The target is an ImmA/IrrE family metallo-endopeptidase.

Target sequence: MNVKTLVETYKTANPFTLADNLGIEYHYVDFPDKLKGRIVVDDEEPIILLNESIKETPMKYFVMGHELKHALDHSDLLGYYSLCYGGKGKLEREANDFAEELMYYFQKEIA

Starting minibinder sequence: NKKEEEEKRKFYIYALALLDILRENMRNGEPVTDVEVSVEGLTDEQKEQFKEMFEEMLRKEQQ

Predicted starting complex, target first:
Amino acid sequence: MNVKTLVETYKTANPFTLADNLGIEYHYVDFPDKLKGRIVVDDEEPIILLNESIKETPMKYFVMGHELKHALDHSDLLGYYSLCYGGKGKLEREANDFAEELMYYFQKEIA
Amino acid sequence: NKKEEEEKRKFYIYALALLDILRENMRNGEPVTDVEVSVEGLTDEQKEQFKEMFEEMLRKEQQ
């Protein structure tokens, strides 16, 4: 689902509100790596994990938008053996592009 | 009680995060030291739960 459709459907570009509307679980976790967000699967459902380090920063909105793309369109691919090995860069670019566009709408919404 | 179950859920989510990092680092041949340090900080009960979750993860990946 593209950014424009999501924003028009749910009347917001706030990625936390979008996750709530879409029924996607998310948590802040103090996990030990450089990445500020991760996706995990529990009972075949995606869960968005945000690093506690970004909770009090505006960075959380971009990171949430990035992970939201993974939860919507990439969660069933994360477990693929051969495809995940070679495809990670493309999926990350897609998630970054999605987050950038979403933040464009979100910045206008909160201005 | 609900508070105890919420705390169990929070640890479960944290354990999932550690396992995902561990799996990724093992696949890439990267050090797992940061995960090991995090696990060393857990209670004995939490360490046992983490071990059980890790073993289950390994079993599922071999299917």

All structures and binding outcomes described here are computed predictions, not measurements.

The first variant makes the mutation Val39→Ala in the binder's second helix, and predicted affinity is lower. Neither residue keeps a steady contact with the target, so the interface does not explain the loss. The larger valine may help support the binder's own fold. The starting design remains the template, the design on which each variant is built and against which it is compared.

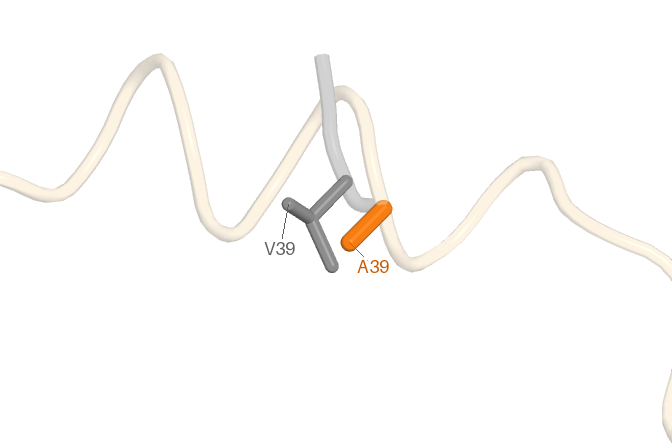
Val39→Ala, with no target residue close enough to draw; in the close-ups the old side chain is gray, the new one orange and target residues blue. Dashes in these pictures mark polar contacts in a single prediction; the text follows the consensus of the predictions, so the two can differ.

Glu24→Asn, in the binder's first helix, is predicted to bind far more weakly. The glutamate forms salt bridges with the target's Arg38 and Lys88, whereas the asparagine variant cannot be placed reliably on the target. An amide can make hydrogen bonds but carries no charge, which probably makes it a poor partner for these basic residues.

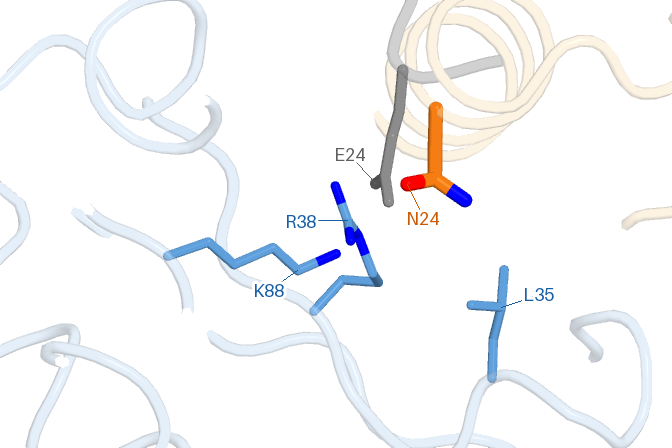
Glu24→Asn beside target residues Leu35, Arg38 and Lys88.

With Glu48→Ala in the third helix, predicted affinity is essentially unchanged. Position 48 has no lasting target contact before or after. Elsewhere, binder Glu24 loses its salt bridge to target Lys88, which suggests that this particular pairing is dispensable. The template keeps Glu48.

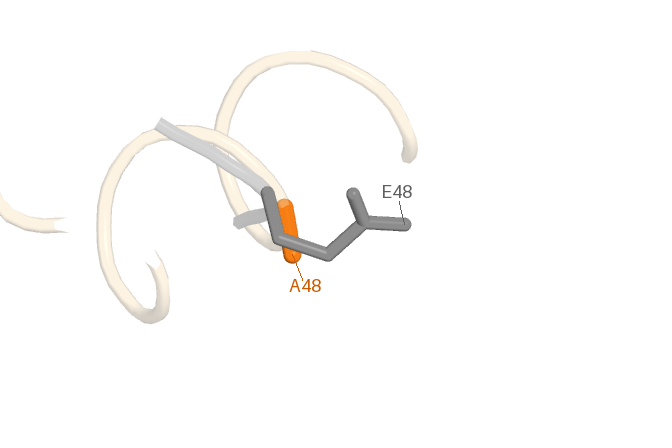
Glu48→Ala, with no target residue near enough to show.

Val35→Arg, in the second helix, is computed to be highly unfavorable. The valine only grazes the target's Pro32, and with arginine no convincing bound arrangement emerges. So light a contact hardly accounts for the loss, but a long, charged side chain could crowd the interface or disturb packing between the binder's helices.

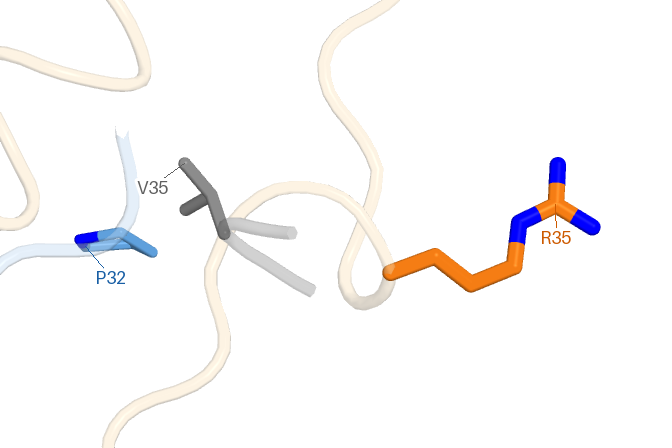
Val35→Arg near target Pro32, with the variant laid onto the earlier design's pose.

Gly41→Lys, also in the second helix, is predicted to bind more tightly. Glycine makes no steady contact, while lysine reaches Asp30 in a target loop and forms a salt bridge. The binder also shifts. Its Lys10 now lies against target His27 and hydrogen-bonds to the backbone of Tyr28, and its Ile13 trades target His27 for Asp42. Binder Leu16 and Leu18 leave target Val40 and Pro32, respectively. The gain could come from the charge pair, the new position or lysine's greater preference for a helix. This variant becomes the template.

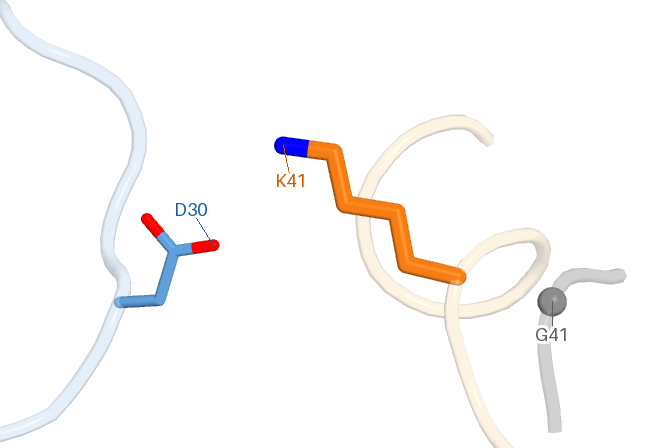
Gly41→Lys and target Asp30.

Combining Arg9→Leu, Lys10→Arg and Tyr14→Val in the first helix sharply decreases predicted affinity. In the template, Arg9 forms salt bridges with target Glu25 and Asp42, and Lys10 contacts target His27 and Tyr28. Tyr14 lies across the target's Val29, Asp30 and Phe31 and hydrogen-bonds to the Asp30 backbone. The variant has no dependable pose. Losing a positive charge and a broad aromatic surface are both plausible causes, but their effects cannot be separated here.

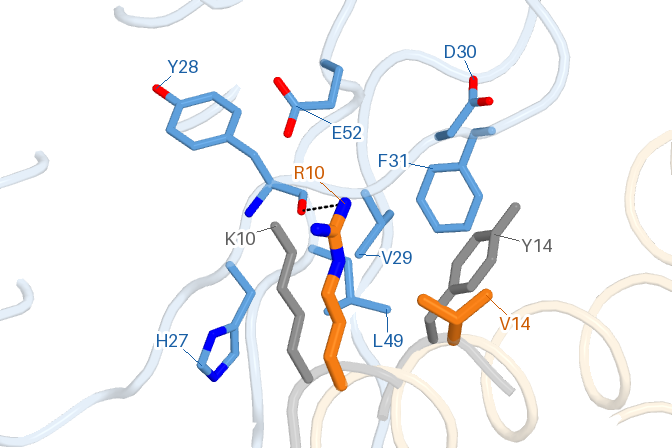
Lys10→Arg and Tyr14→Val among target residues including His27, Tyr28, Val29, Asp30 and Phe31.

For Ala17→Asn, Ser38→Trp and Lys41→Arg together, predicted affinity is much lower. Asn17 keeps alanine's contact with target Phe31, reaches Leu49 and hydrogen-bonds to Arg38. Trp38 covers target Asp30, Phe31 and Pro32, where serine had only brushed the loop. However, Arg41 does not retain the salt bridge to Asp30, and binder Lys10 loses its hold on His27 and Tyr28. Added contacts need not mean a better fit: a polar group among hydrophobic residues or an oversized ring may cost more than it brings.

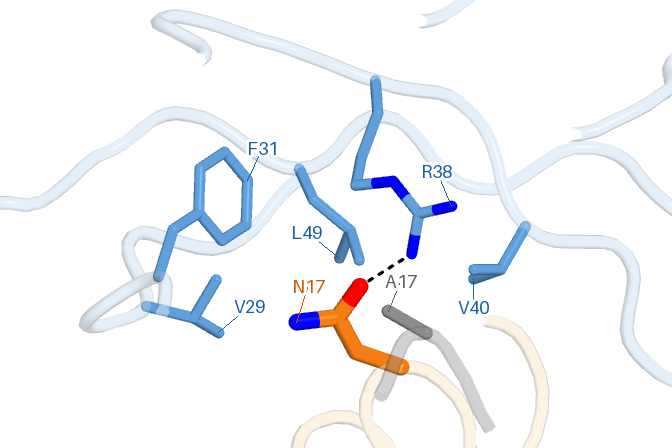
Ala17→Asn with target Val29, Phe31, Arg38, Val40 and Leu49.

Lys10→Met, in the first helix, is predicted to improve binding. Methionine still rests on the target's His27 but gives up the hydrogen bond to the Tyr28 backbone. Contacts from binder Tyr12, Ile13 and Leu16 to target Asp42 also disappear. The contact changes alone do not explain a gain, though a flexible, uncharged side chain may cover the histidine ring without the cost of partly burying a charge. Met10 joins Lys41 in the template.

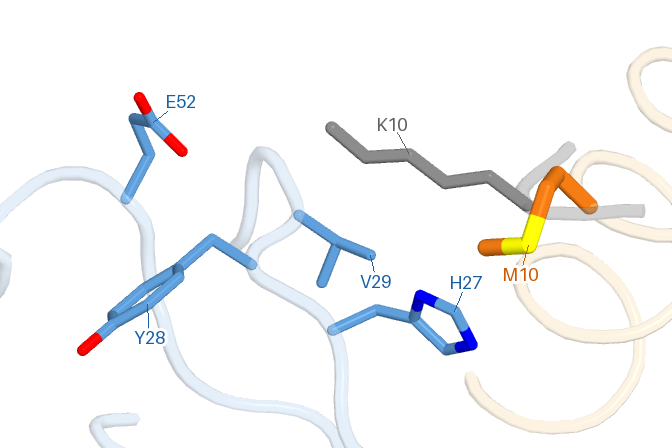
Lys10→Met beside target His27, Tyr28 and Val29.

Glu24→Asp leaves predicted affinity about where it was. Although shorter, aspartate still forms salt bridges with target Arg38 and Lys88. Set beside the similarly sized but neutral asparagine, it suggests that charge matters more than length at this position. Glu24 stays in the template.

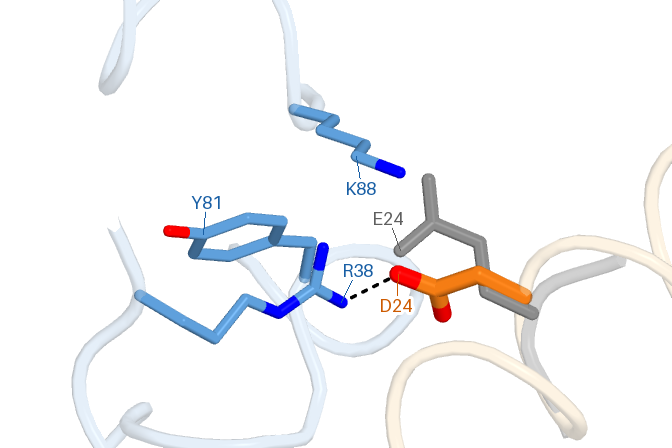
Glu24→Asp with target Arg38, Tyr81 and Lys88.

The combination of Arg9→Trp, Asp34→Ala and Ser38→Ile is predicted to impair binding. Trp9 hydrogen-bonds to target Asp42 and leans on Ile47, but lacks arginine's salt bridge to Glu25. Ala34 touches target Pro32 as the aspartate did, and Ile38 makes firmer contact than serine, against Phe31 and Pro32. The bridge from binder Lys41 to target Asp30 also goes. The new packing may not repay the lost charge pairs, although no single mutation can be blamed.

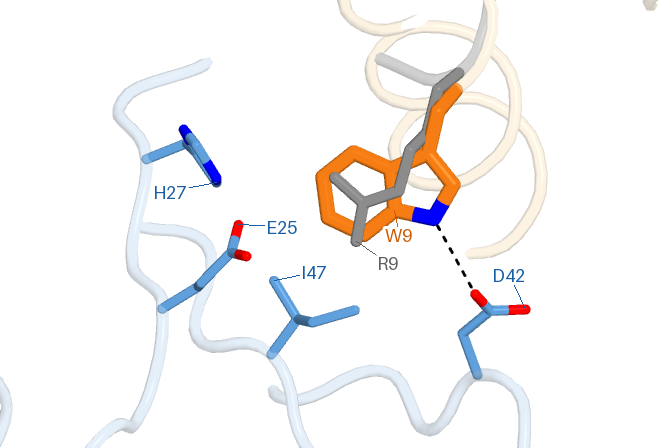
Arg9→Trp among target Glu25, His27, Asp42 and Ile47.

With Leu19→Ala, Ile21→Val and Ser38→Val, predicted affinity increases. Position 19 makes no steady target contact in either form. Val21 keeps isoleucine's contacts with target Leu35 and Arg38 but lets go of Phe31, which binder Leu18 now meets. Val38 sits against target Pro32, which serine scarcely reached. Compact hydrophobic side chains may let both helices settle around this loop, but the credit belongs to the set. All three mutations enter the template.

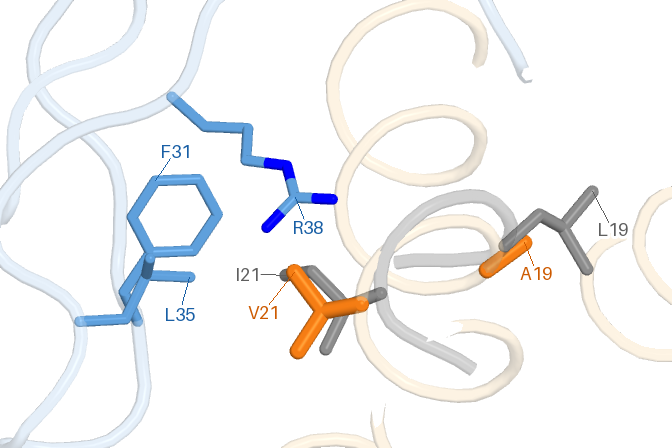
Ile21→Val and Leu19→Ala, with target Phe31, Leu35 and Arg38.

Arg9→Met alone is predicted to weaken binding greatly. The salt bridge to target Glu25 is lost, and methionine merely skims Asp42. This acidic patch appears to need a positive partner, a reading consistent with the losses in the earlier variants carrying leucine or tryptophan here.

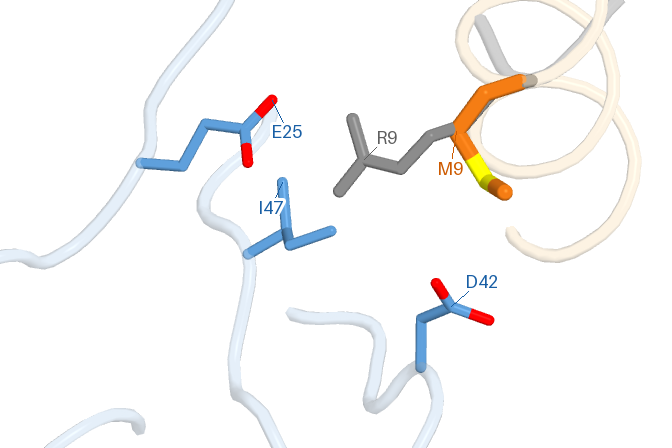
Arg9→Met near target Glu25, Asp42 and Ile47.

Asp20→Ser, in the first helix, is computed to be roughly neutral. The salt bridge to target Arg38 gives way to hydrogen bonding with the same residue, including through backbone atoms. A small polar side chain seems sufficient here, perhaps because binder Glu24 still supplies a negative charge. The link from binder Lys41 to target Asp30 is also lost, so it may not be essential in this template. Asp20 is retained.

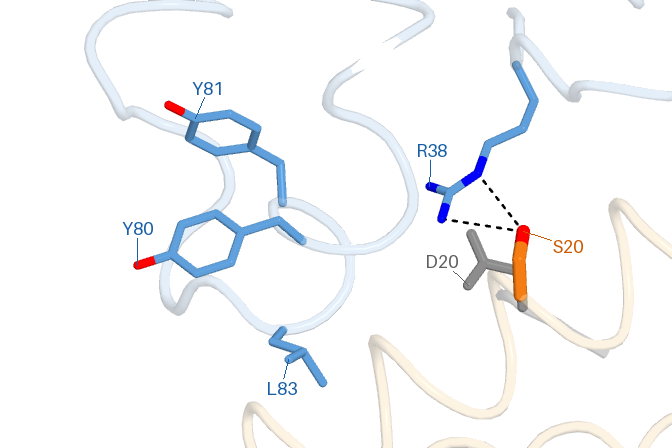
Asp20→Ser with target Arg38, Tyr80 and Tyr81.

Glu6→Lys, near the start of the first helix, makes no appreciable difference to predicted affinity. Neither side chain engages the target steadily, which probably explains why even a charge reversal is tolerated. The template is unchanged.

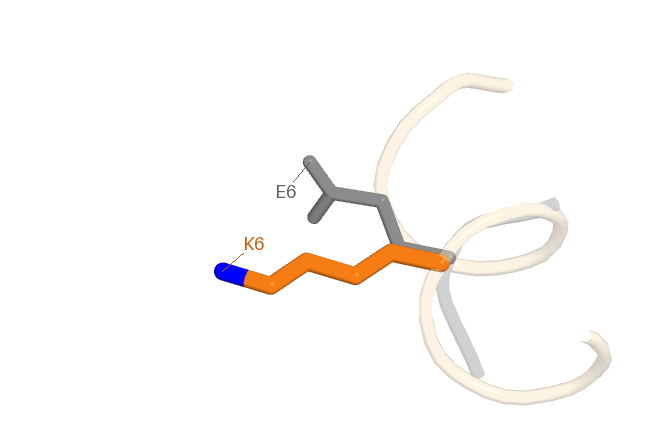
Glu6→Lys, with no target residue within drawing range.

When Glu24→Asp is made on the current template, predicted affinity again holds steady. The salt bridges to target Arg38 and Lys88 persist, so either acid appears to serve even after the nearby change at binder position 21. Glutamate is kept.

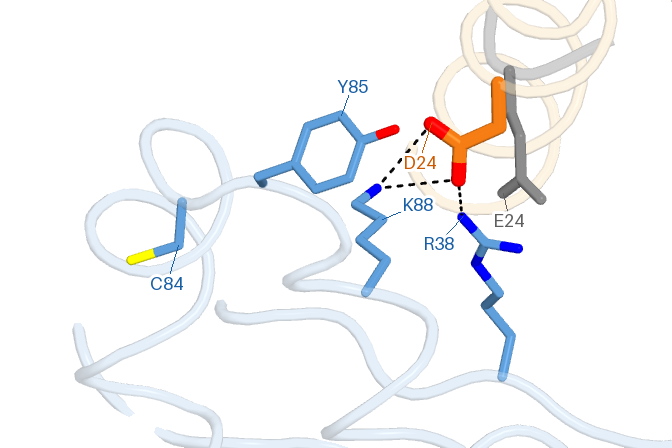
Glu24→Asp with target Arg38, Tyr85 and Lys88.

The variant with Arg27→Ser, Val38→Asn and Lys60→Gln, one mutation in each helix, is predicted to bind much more weakly. In the template, Arg27 lightly touches target Tyr85, Lys60 just reaches Tyr80 and Tyr81, and Val38 rests on Pro32. The variant's placement is too uncertain to assign contacts. Putting a polar amide against the proline ring is one possible cause, but serine was accommodated there earlier, and the other mutations may contribute.

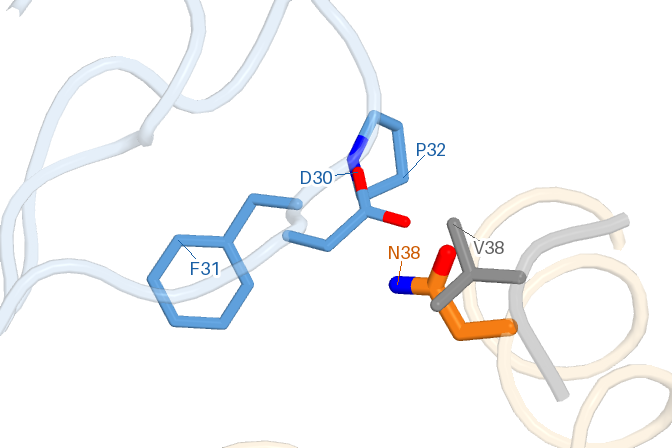
Val38→Asn beside target Asp30, Phe31 and Pro32.

Tyr12→Arg, in the first helix, yields much the same predicted affinity. Arginine turns a glancing contact with target Asp42 into a salt bridge, and binder Ile13 regains contact with that residue too. An exposed charge pair may gain little over each partner's interactions with water. The template keeps Tyr12.

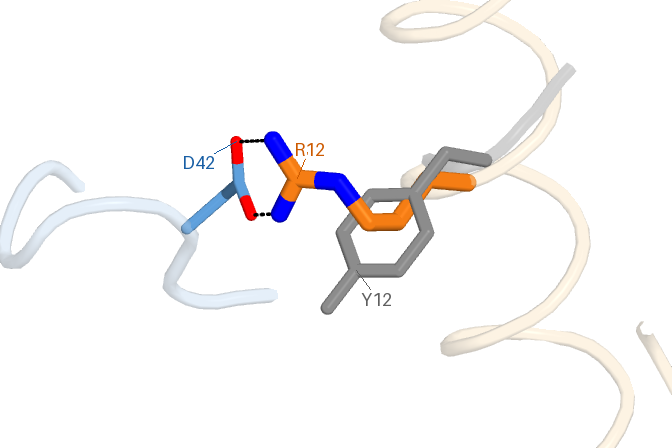
Tyr12→Arg and target Asp42.

Together, Leu16→Glu, Val21→Ala and Glu24→Tyr are computed to be unfavorable. Leu16 had lain against target Tyr80, whereas Glu16 only brushes Val40. Ala21 hardly reaches target Leu35 and Arg38, and Tyr24 exchanges the salt bridges to Arg38 and Lys88 for a faint touch on Gly87. Binder Ile13 picks up target Val40 and Asp42, and binder Leu18 moves from Phe31 to Pro32, displacing or accompanying the loss of Asp34's contact there. Weaker hydrophobic packing and the missing charge could both play a part.

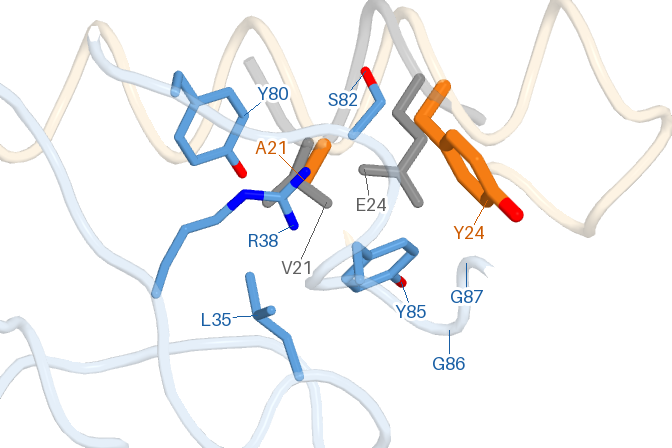
Glu24→Tyr and Val21→Ala with target residues including Leu35, Arg38, Tyr80 and Gly87.

With Met10→Glu, Tyr14→Trp and Asp20→Ser, predicted affinity decreases steeply. Glu10 has no steady contact in place of methionine's with target His27. Trp14 keeps the hydrogen bond to the target's Asp30 backbone but packs only against Val29, and Ser20 hydrogen-bonds to Arg38. The binder shifts: its Tyr12 engages target Asp42, its Ile13 leaves Ile47 and Leu49 for His27, and its Leu18 leaves Phe31. Because Asp20→Ser alone was neutral, the changes at positions 10 and 14 are the likelier causes.

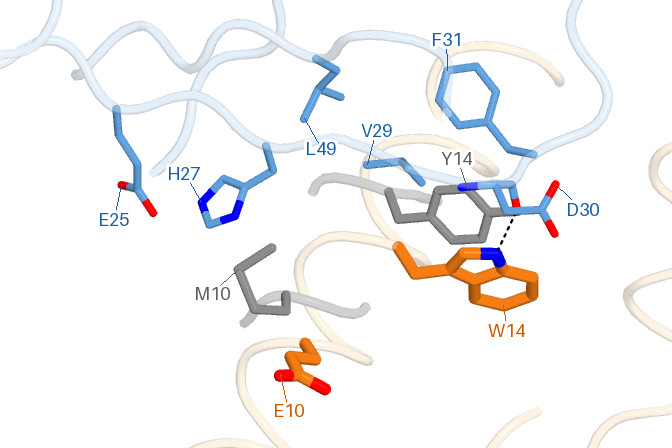
Tyr14→Trp and Met10→Glu with target residues including His27, Val29, Asp30 and Phe31.

The best design overall carries Lys10→Met, Leu19→Ala, Ile21→Val, Ser38→Val and Gly41→Lys. It is predicted to bind far more tightly than the starting design, and its interface is modelled with confidence.

Final sequence: NKKEEEEKRMFYIYALALADVLRENMRNGEPVTDVEVVVEKLTDEQKEQFKEMFEEMLRKEQQ

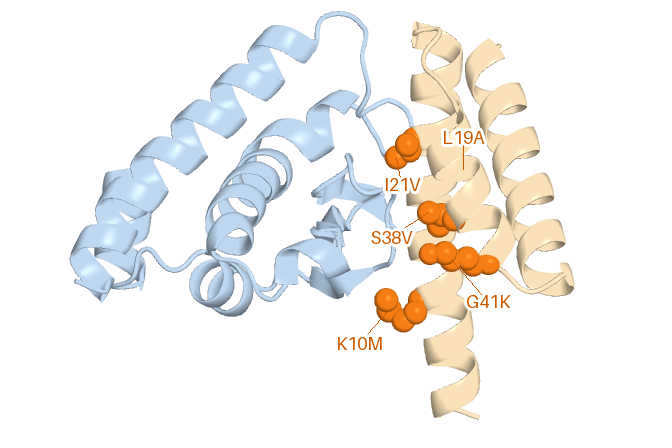
The final complex, with the target pale blue, the binder pale orange and side chains that differ from the start shown as orange spheres.

Against this target, the predictions favor a first helix with a largely hydrophobic face and a complementary charge toward each end. The clearest requirements are a positive side chain at binder position 9, where arginine pairs with target Glu25, and glutamate or aspartate at 24, facing target Arg38 and Lys88. Position 20 accepts aspartate or serine beside Arg38.

Between the charges, the favored design places Met10 on target His27, Ile13 on Ile47 and Leu49, and Tyr14 across Val29 to Phe31. Leu16 meets target Tyr80, Ala17 and Leu18 meet Phe31, and Val21 meets Leu35 and Arg38. From the second helix, Asp34 and the compact Val38 rest on target Pro32, while Lys41 reaches Asp30. Of these choices, only Met10 and Lys41 were shown individually to raise predicted affinity.

The predictions argue against removing the charge at binder position 9 or 24, putting arginine at 35, or trimming Val39 to alanine. With less certainty, since they were tried only in combinations, they disfavor replacing Tyr14, introducing acids at 10 or 16, asparagine at 17 or 38, and bulky residues at 38. Changes at 6 and 48, and an extra salt bridge from 12, bring no predicted benefit.